A nanobody against Heyndrickxia ADP-ribose pyrophosphatase

The nanobody covered a mixed surface on the ADP-ribose pyrophosphatase of Heyndrickxia: a glutamate-rich helix, neighbouring loops with both charged and nonpolar side chains, and a patch of strands bearing small residues and a tyrosine. All structures and outcomes described here were computed, and none was tested experimentally.

Target sequence: MLYHNLAVVVMVKNNDGKILLVDHPYRGWEFPGGYVNRGETIKEAAIREVEEETGIHIIISKFLGIEQDVEKMTCIIILEGATVSGELIHSDEHKGVEYFSVDEALNKMEIQKYKERLKHCVMEENIPFVL

Starting nanobody: QVQLVESGGGVVQPGRSLRLSCAASGFTFSSARMGWYRQAPGKQRELVAYIGGRSSYTRYADSVKGRFTISRDNSKNTMYLQMNSLKPEDTAVYYCARRLGGFSSELYWGQGTQVTVSS

Folding the sequences together gives this model.
């Protein structure tokens, strides 16, 4: 295979500076996101995945960085989004959806890689990052 | 246990309309991400139309934009594809699909329904 998959995840922030997470049944609390579909831009995929997973409509405010999962041949674009409208409703793909402060989110996340992602996202001197 | 049953296919003249239906069971339909795909003879199966789990988001292949409309009725667990201004190149087997989202590539398929557009 000559191609990598393209994916996007979004640090969604509300007006109080809390971040939006979804509770995946196997991975635990994580940023909303997913694969970029054929014919879809990165921004379109980000907005779509957040709405479908959380019920929240967002705008994209900032590019934060890139992660590469070499084993899964996936390039992951990390964006920041700001809430516009909607009500929290998770899909049956997740166990829950909730806003957390950054400290709460770091305590809730179980996967170390996701904790490191969040730490980079909130440190202005690290943005943009390549991991 | 996921079941998807397409109906509404047939043979029609160019310029006519058809409406496809997909009856769904075995999962929570109202939040499910759904799509219509088609496969013409000798070609790969392609996405025709997508509808998000809350019906707030739709997307179409360029070849059908403005002519086809995807919709859903959550009270009937049914997805639809309204196909207007049909062309011979729309001839294909049309499949209803349930799509998992996020980082999943899993698709659940119906049996397909034949649409033939010929004069």
């Amino acid at each position: 295979m000559l191609y990598h998959n393209l994916a996007v995840v979004v640090m969604v922030k509300n007006n109080d500076g809390k971040i939006l997470l979804v509770d995946h049944p196997y991975r635990g609390w994580e940023f909303p996101g997913g694969y970029v579909n054929r014919g879809e831009t990165i921004k379109e995929a980000a907005i779509r995945e957040v709405e479908e997973e959380t019920g929240i409509h967002i705008i994209i405010s900032k590019f934060l960085g890139i992660e590469q999962d070499v084993e899964k041949m996936t390039c992951i674009i990390i964006l920041e989004g700001a809430t516009v409208s909607g009500e929290l409703i998770h899909s049956d793909e997740h166990k829950g959806v909730e806003y957390f402060s950054v400290d709460e989110a770091l305590n809730k996340m179980e996967i170390q890689k996701y904790k490191e992602r969040l730490k980079h996202c909130v440190m202005e001197e690290n943005i943009p990052f390549v991991l | 246990q996921v079941q998807l049953v397409e109906s509404g296919g047939g043979v029609v003249q160019p310029g006519r309309s058809l409406r496809l239906s997909c009856a769904a069971s075995g999962f929570t339909f109202s939040s499910a991400r759904m799509g219509w795909y088609r496969q013409a003879p000798g070609k790969q199966r392609e996405l025709v139309a997508y509808i998000g789990g809350r019906s707030s988001y739709t997307r179409y292949a360029d070849s059908v934009k403005g002519r086809f409309t995807i919709s859903r009725d959550n009270s009937k667990n049914t997805m639809y594809l309204q196909m207007n201004s049909l062309k011979p190149e729309d001839t294909a087997v049309y499949y209803c699909a349930r799509r998992l989202g996020g980082f999943s590539s899993e698709l659940y398929w119906g049996q397909g329904t034949q649409v033939t557009v010929s004069s």

Residues are numbered sequentially along each chain, not by an antibody scheme. In the starting model, the binder's first two recognition loops, CDR1 and CDR2, met the target's helix and loops, while CDR3 reached the strands. This design was the first running best.

Round 1. The variant with the swaps R33K and R98Y probably bound far less strongly, according to the prediction. Binder R33, in CDR1, had formed salt bridges with target E49, E52, E53 and E93, whereas R98, in CDR3, had only grazed target D92. The variant could not be placed reliably. Lysine may be unable to span carboxylates as arginine's broad guanidinium group does, but the two swaps were not separated.

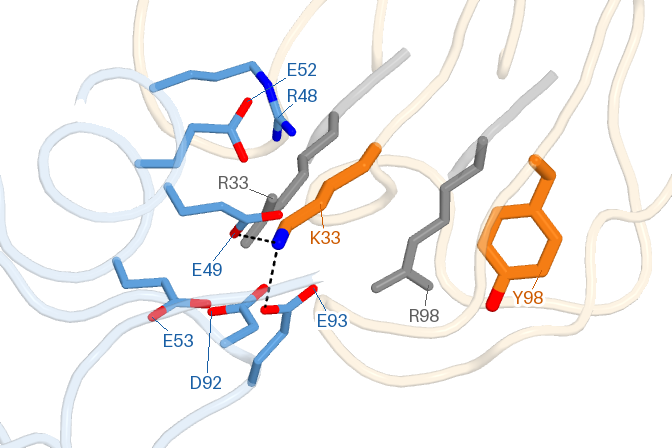
R33K and R98Y, with old side chains in gray, new ones in orange, and target residues including E49, E52, E53, D92 and E93 in blue. Each close-up shows one of several predicted models, with close polar atoms joined by dashes; the text counts only contacts that most of the models share.

Round 2. In this binder, R99Y reduced predicted binding. The CDR3 arginine had hydrogen-bonded to N37 in a target loop, and the tyrosine variant had no dependable pose. A rigid ring may have been a poor substitute for a flexible, charged donor.

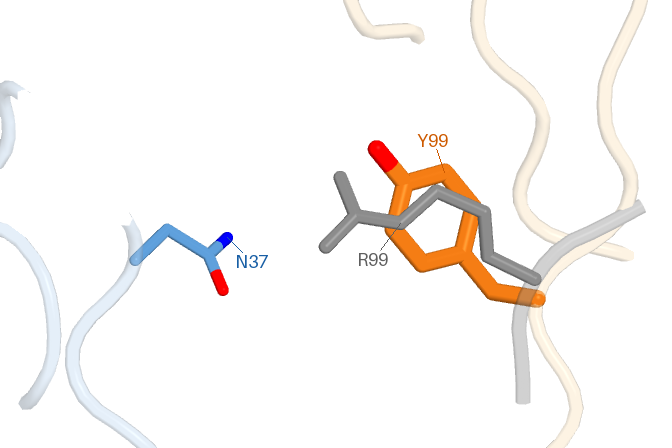
R99Y beside target N37.

Round 3. Basically, R98E with F103W pushed predicted binding downward. Binder F103, in CDR3, had lain across the target's strands at A7, V9, G33, G34 and Y35. Tryptophan may have been too bulky there, or the new glutamate may have been repelled by target D92. The variant's placement was too uncertain to decide.

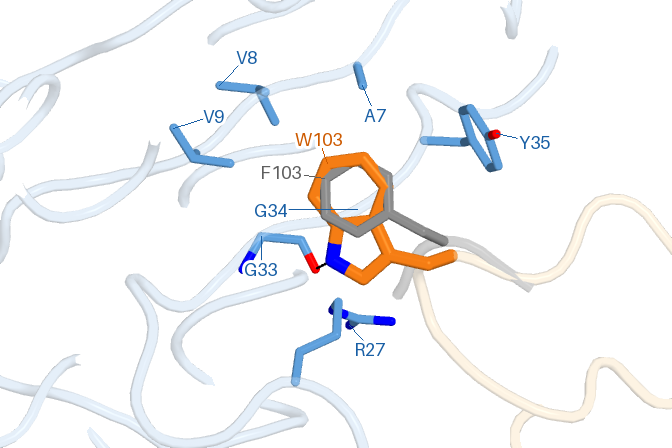
F103W with target A7, V9, G33, G34 and Y35.

Round 4. The computed expectation was that R33T with S56R greatly weakened binding. Threonine could not replace the salt bridges of binder R33, and the CDR2 swap removed a serine that had hydrogen-bonded to target E51. No trustworthy pose emerged, and the starting design remained the running best.

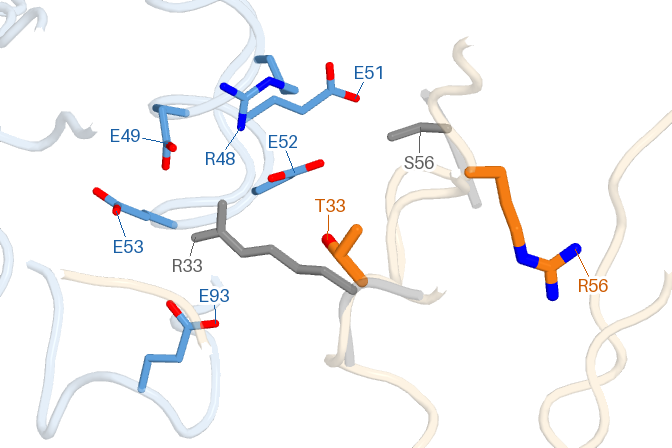
R33T and S56R, laid onto the earlier design's pose, near target E49, E51, E52, E53 and E93.

Round 5. The variant with Y57F and S105R was predicted to bind far more strongly, and became the running best. In CDR2, Y57 had rested on target R48 alone, while phenylalanine covered I47, R48 and E51 of the helix. In CDR3, S105 had lacked a steady partner, while arginine hydrogen-bonded to target N5 and lay against Y35. Binder T28 also gained a hydrogen bond to target D92. Shedding the hydroxyl may have let the ring settle, and arginine supplied reach, so either swap could have contributed.

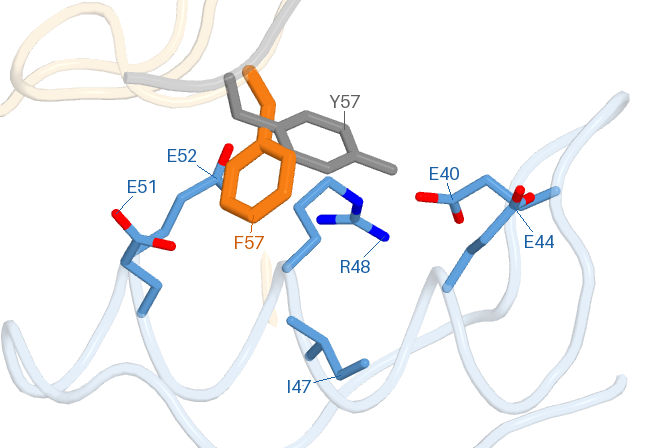
Y57F with target I47, R48 and E51.

Round 6. In this binder, S31T with S56T boosted predicted binding, and both were carried forward. In CDR1, S31 had touched target S91, and threonine reached I89 as well. Binder position 56 traded its hydrogen bond to target E51 for a glancing contact. The added methyl group near a nonpolar isoleucine offered a plausible explanation, though neither swap was tried alone.

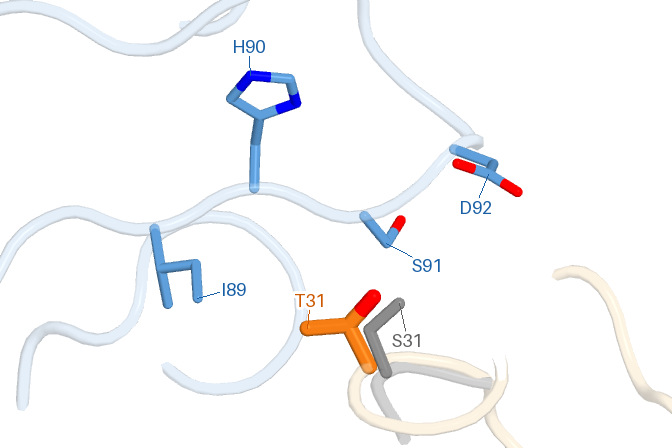
S31T beside target I89, H90, S91 and D92.

Round 7. R59Q with R105M pushed modelled binding sharply downward. Binder R59, in CDR2, had hydrogen-bonded to the backbone of target R38 and G39, whereas glutamine bonded to N37 instead. Methionine kept the contact with target Y35 but lost the bond to N5. Binder T31 and L100 also lost their contacts with target I89 and E93, respectively. Removing two positive charges near an acidic surface may have added to the cost.

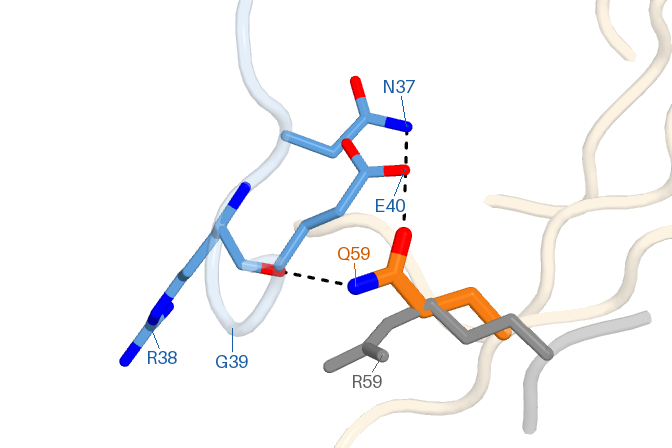
R59Q with target N37, R38, G39 and E40.

Round 8. The prediction was that F57H with T58I left binding about unchanged, so neither was kept. Histidine covered target I47, R48 and E51 as phenylalanine had, and added a hydrogen bond to E51. Binder position 58 made no steady contact before or after. Coverage of the helix seemed to matter more than the polarity of the ring.

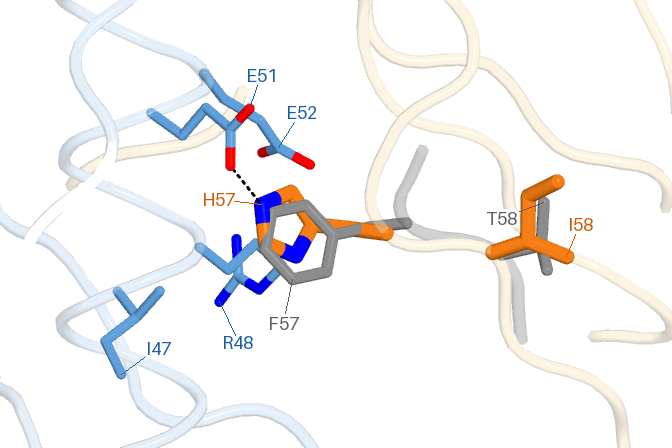
F57H and T58I near target I47, R48, E51 and E52.

Round 9. The variant with T28N and F57L was expected to bind far less strongly. In CDR1, asparagine kept the backbone hydrogen bond to target D92 but lost the one made by threonine's side chain. Leucine touched only target R48, giving up I47 and E51, and binder T31 lost target I89. New polar contacts from binder G53, R54 and R98 apparently did not compensate.

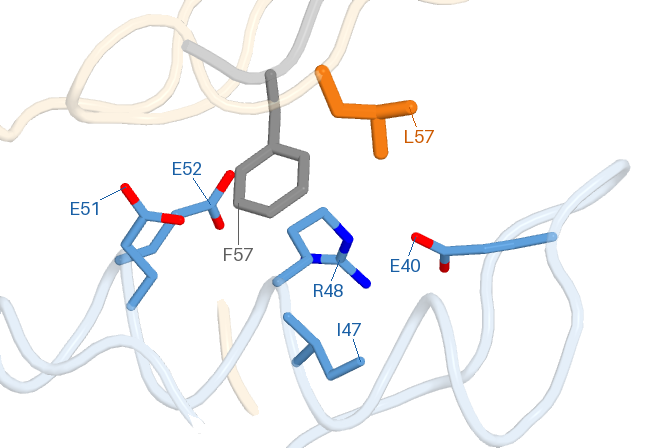
F57L with target I47, R48 and E51.

Round 10. In this binder, S55W with S104Y greatly reduced predicted binding. S55, in CDR2, had made no steady contact, and S104, in CDR3, had only brushed target Y35. Those contacts did not explain the loss, and the variant had no reliable pose. Crowding by the large rings was one possibility.

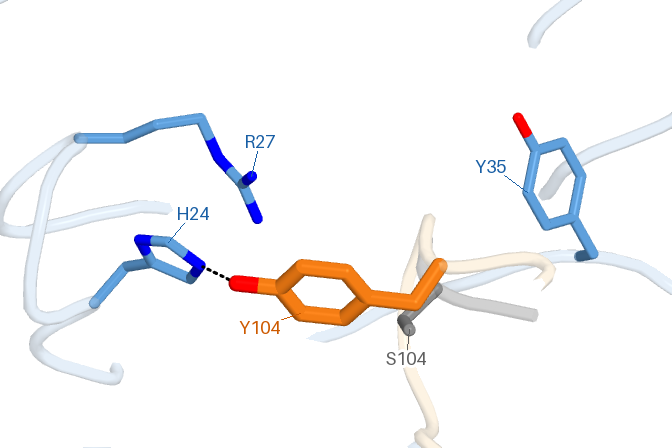
S104Y near target H24, R27 and Y35.

Round 11. Basically, G53P pushed predicted binding upward, and it joined the running best. The CDR2 glycine had had no steady partner, whereas proline rested against target E52. Neighbouring binder R54 gained a salt bridge with target E51 and a hydrogen bond to the E52 backbone, although binder F103 lost target G33. Proline restricts the backbone, so it may have held the loop in a shape suited to the helix.

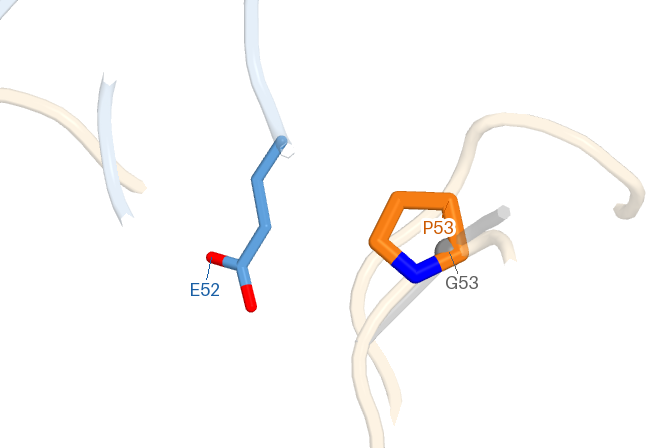
G53P beside target E52.

Round 12. The models suggested that T31L with G52Y severely weakened binding. Binder T31 had fitted against target I89 and S91, and G52, in CDR2, had lain just within reach of target E52. The variant could not be positioned with confidence. Either larger side chain may have lacked room.

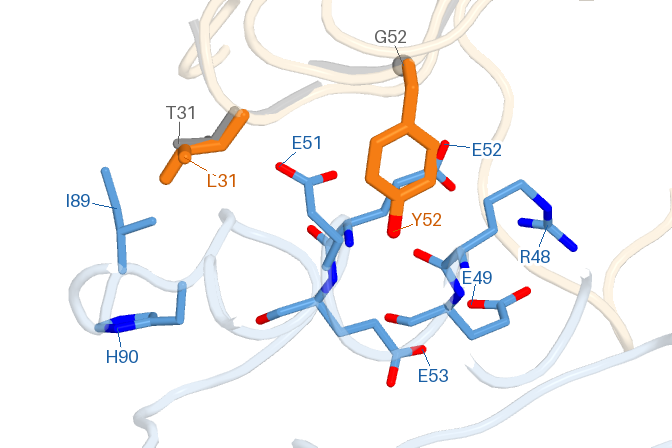
G52Y and T31L, laid onto the earlier design's pose, near target E51, E52, I89 and H90.

Round 13. The variant with P53K and R59Y was predicted to bind far less strongly. Binder P53 had pressed on target E52, while R59 by now only skimmed target R38. No convincing pose resulted. Lysine's charge might have been expected to suit the acidic helix, but losing proline's constraint, or adding the tyrosine, may have outweighed it.

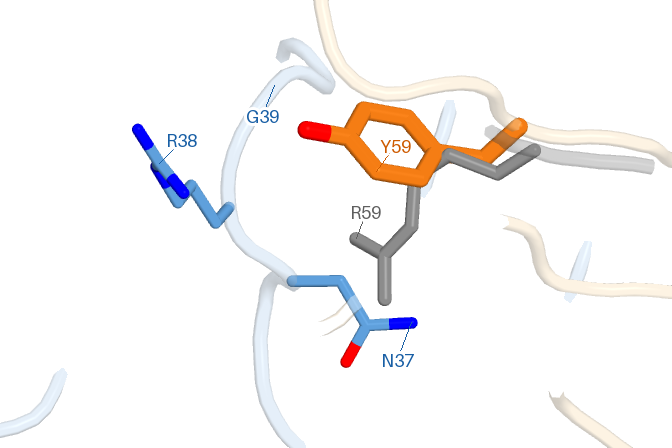
R59Y near target N37, R38 and G39.

Round 14. In this binder, P53D with R98P cut predicted binding steeply, and left the pose uncertain. Aspartate put a negative charge where proline had touched target E52, inviting repulsion. Binder R98 had made only faint contact with target D92 and E93, but a proline there could have distorted CDR3.

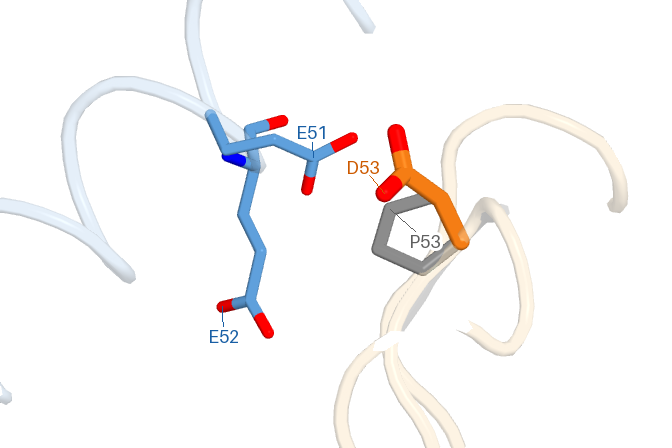
P53D, laid onto the earlier design's pose, beside target E51 and E52.

Round 15. T31N with G101H pushed computed binding far downward. Asparagine touched target S91 and D92 instead of I89 and S91. In CDR3, histidine leaned on target E93 but lost the backbone hydrogen bond that glycine had made to it. Binder G102 took up such a bond and F103 regained target G33, while binder L100 lost its contact with E93. The shifts suggested that CDR3 had rearranged to accommodate the ring.

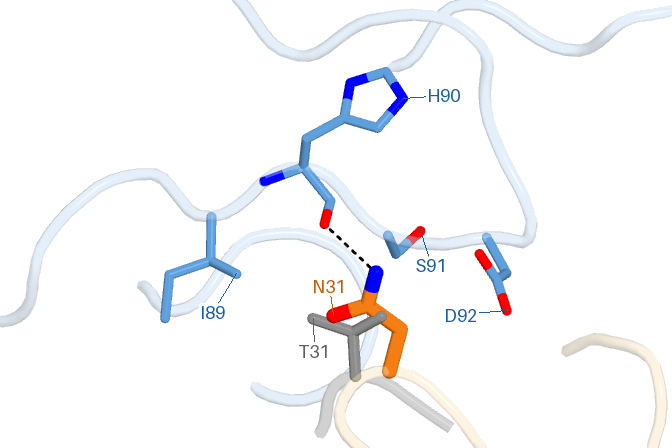
T31N with target I89, H90, S91 and D92.

Round 16. The expectation from modelling was that T31S with R105I weakened binding. Serine kept target S91 and bonded to the D92 backbone, but no longer reached I89. Isoleucine kept target Y35 but could not hydrogen-bond to N5. Binder L100 and G101 lost their hold on target E93, though binder T28 and F103 gained some packing. The pattern echoed rounds 6 and 7 without isolating either swap.

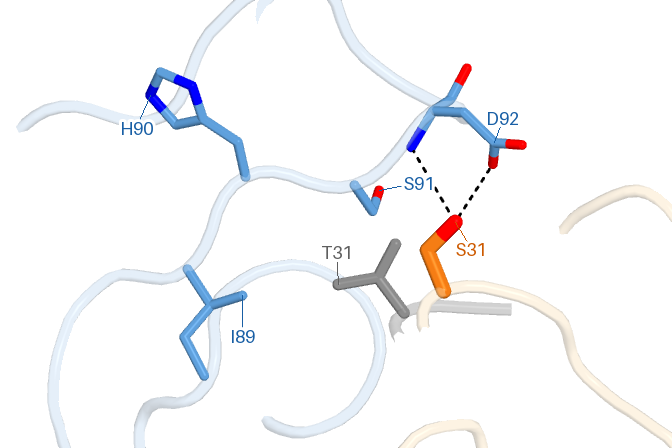
T31S with target I89, H90, S91 and D92.

The best design overall came from round 11 and carried S31T, G53P, S56T, Y57F and S105R. It was predicted to bind far more strongly than the start, with a confidently modelled interface in which binder T56 hydrogen-bonded to target E51.

Final nanobody: QVQLVESGGGVVQPGRSLRLSCAASGFTFSTARMGWYRQAPGKQRELVAYIGPRSTFTRYADSVKGRFTISRDNSKNTMYLQMNSLKPEDTAVYYCARRLGGFSRELYWGQGTQVTVSS

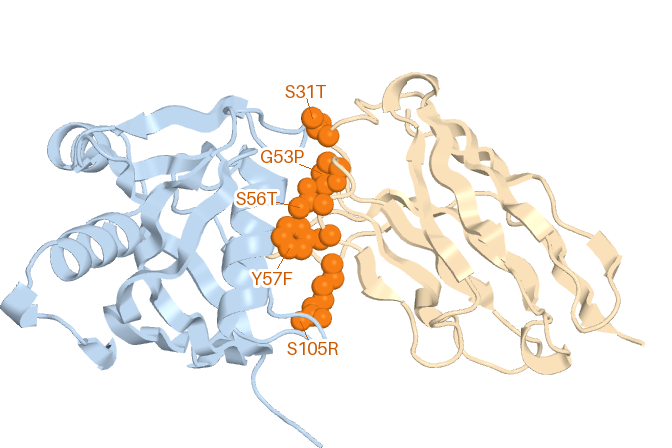
The final complex, with the target in pale blue, the binder in pale orange, and side chains that differ from the start as orange spheres.

Against the target's acidic helix, the predictions favored a binder with arginines at 33 and 54, hydroxyl donors at 50 and 56, proline at 53, and phenylalanine or histidine at 57 to cover target I47, R48 and E51. Along the target loop from I89 to E93, they favored binder threonines at 28 and 31, supported by L100 and the backbone of G101. On the strands, the preferred binder paired the backbone of G102 with target Y35, laid F103 over the small residues, and extended R105 to target N5.

The predictions disfavored variants that removed the binder's interface arginines, added acidic groups near target carboxylates, or put bulky rings in place of binder G52, S55, G101 or S104. Only G53P and R99Y were tried alone, so the other preferences remained inferences from paired swaps and modelled contacts.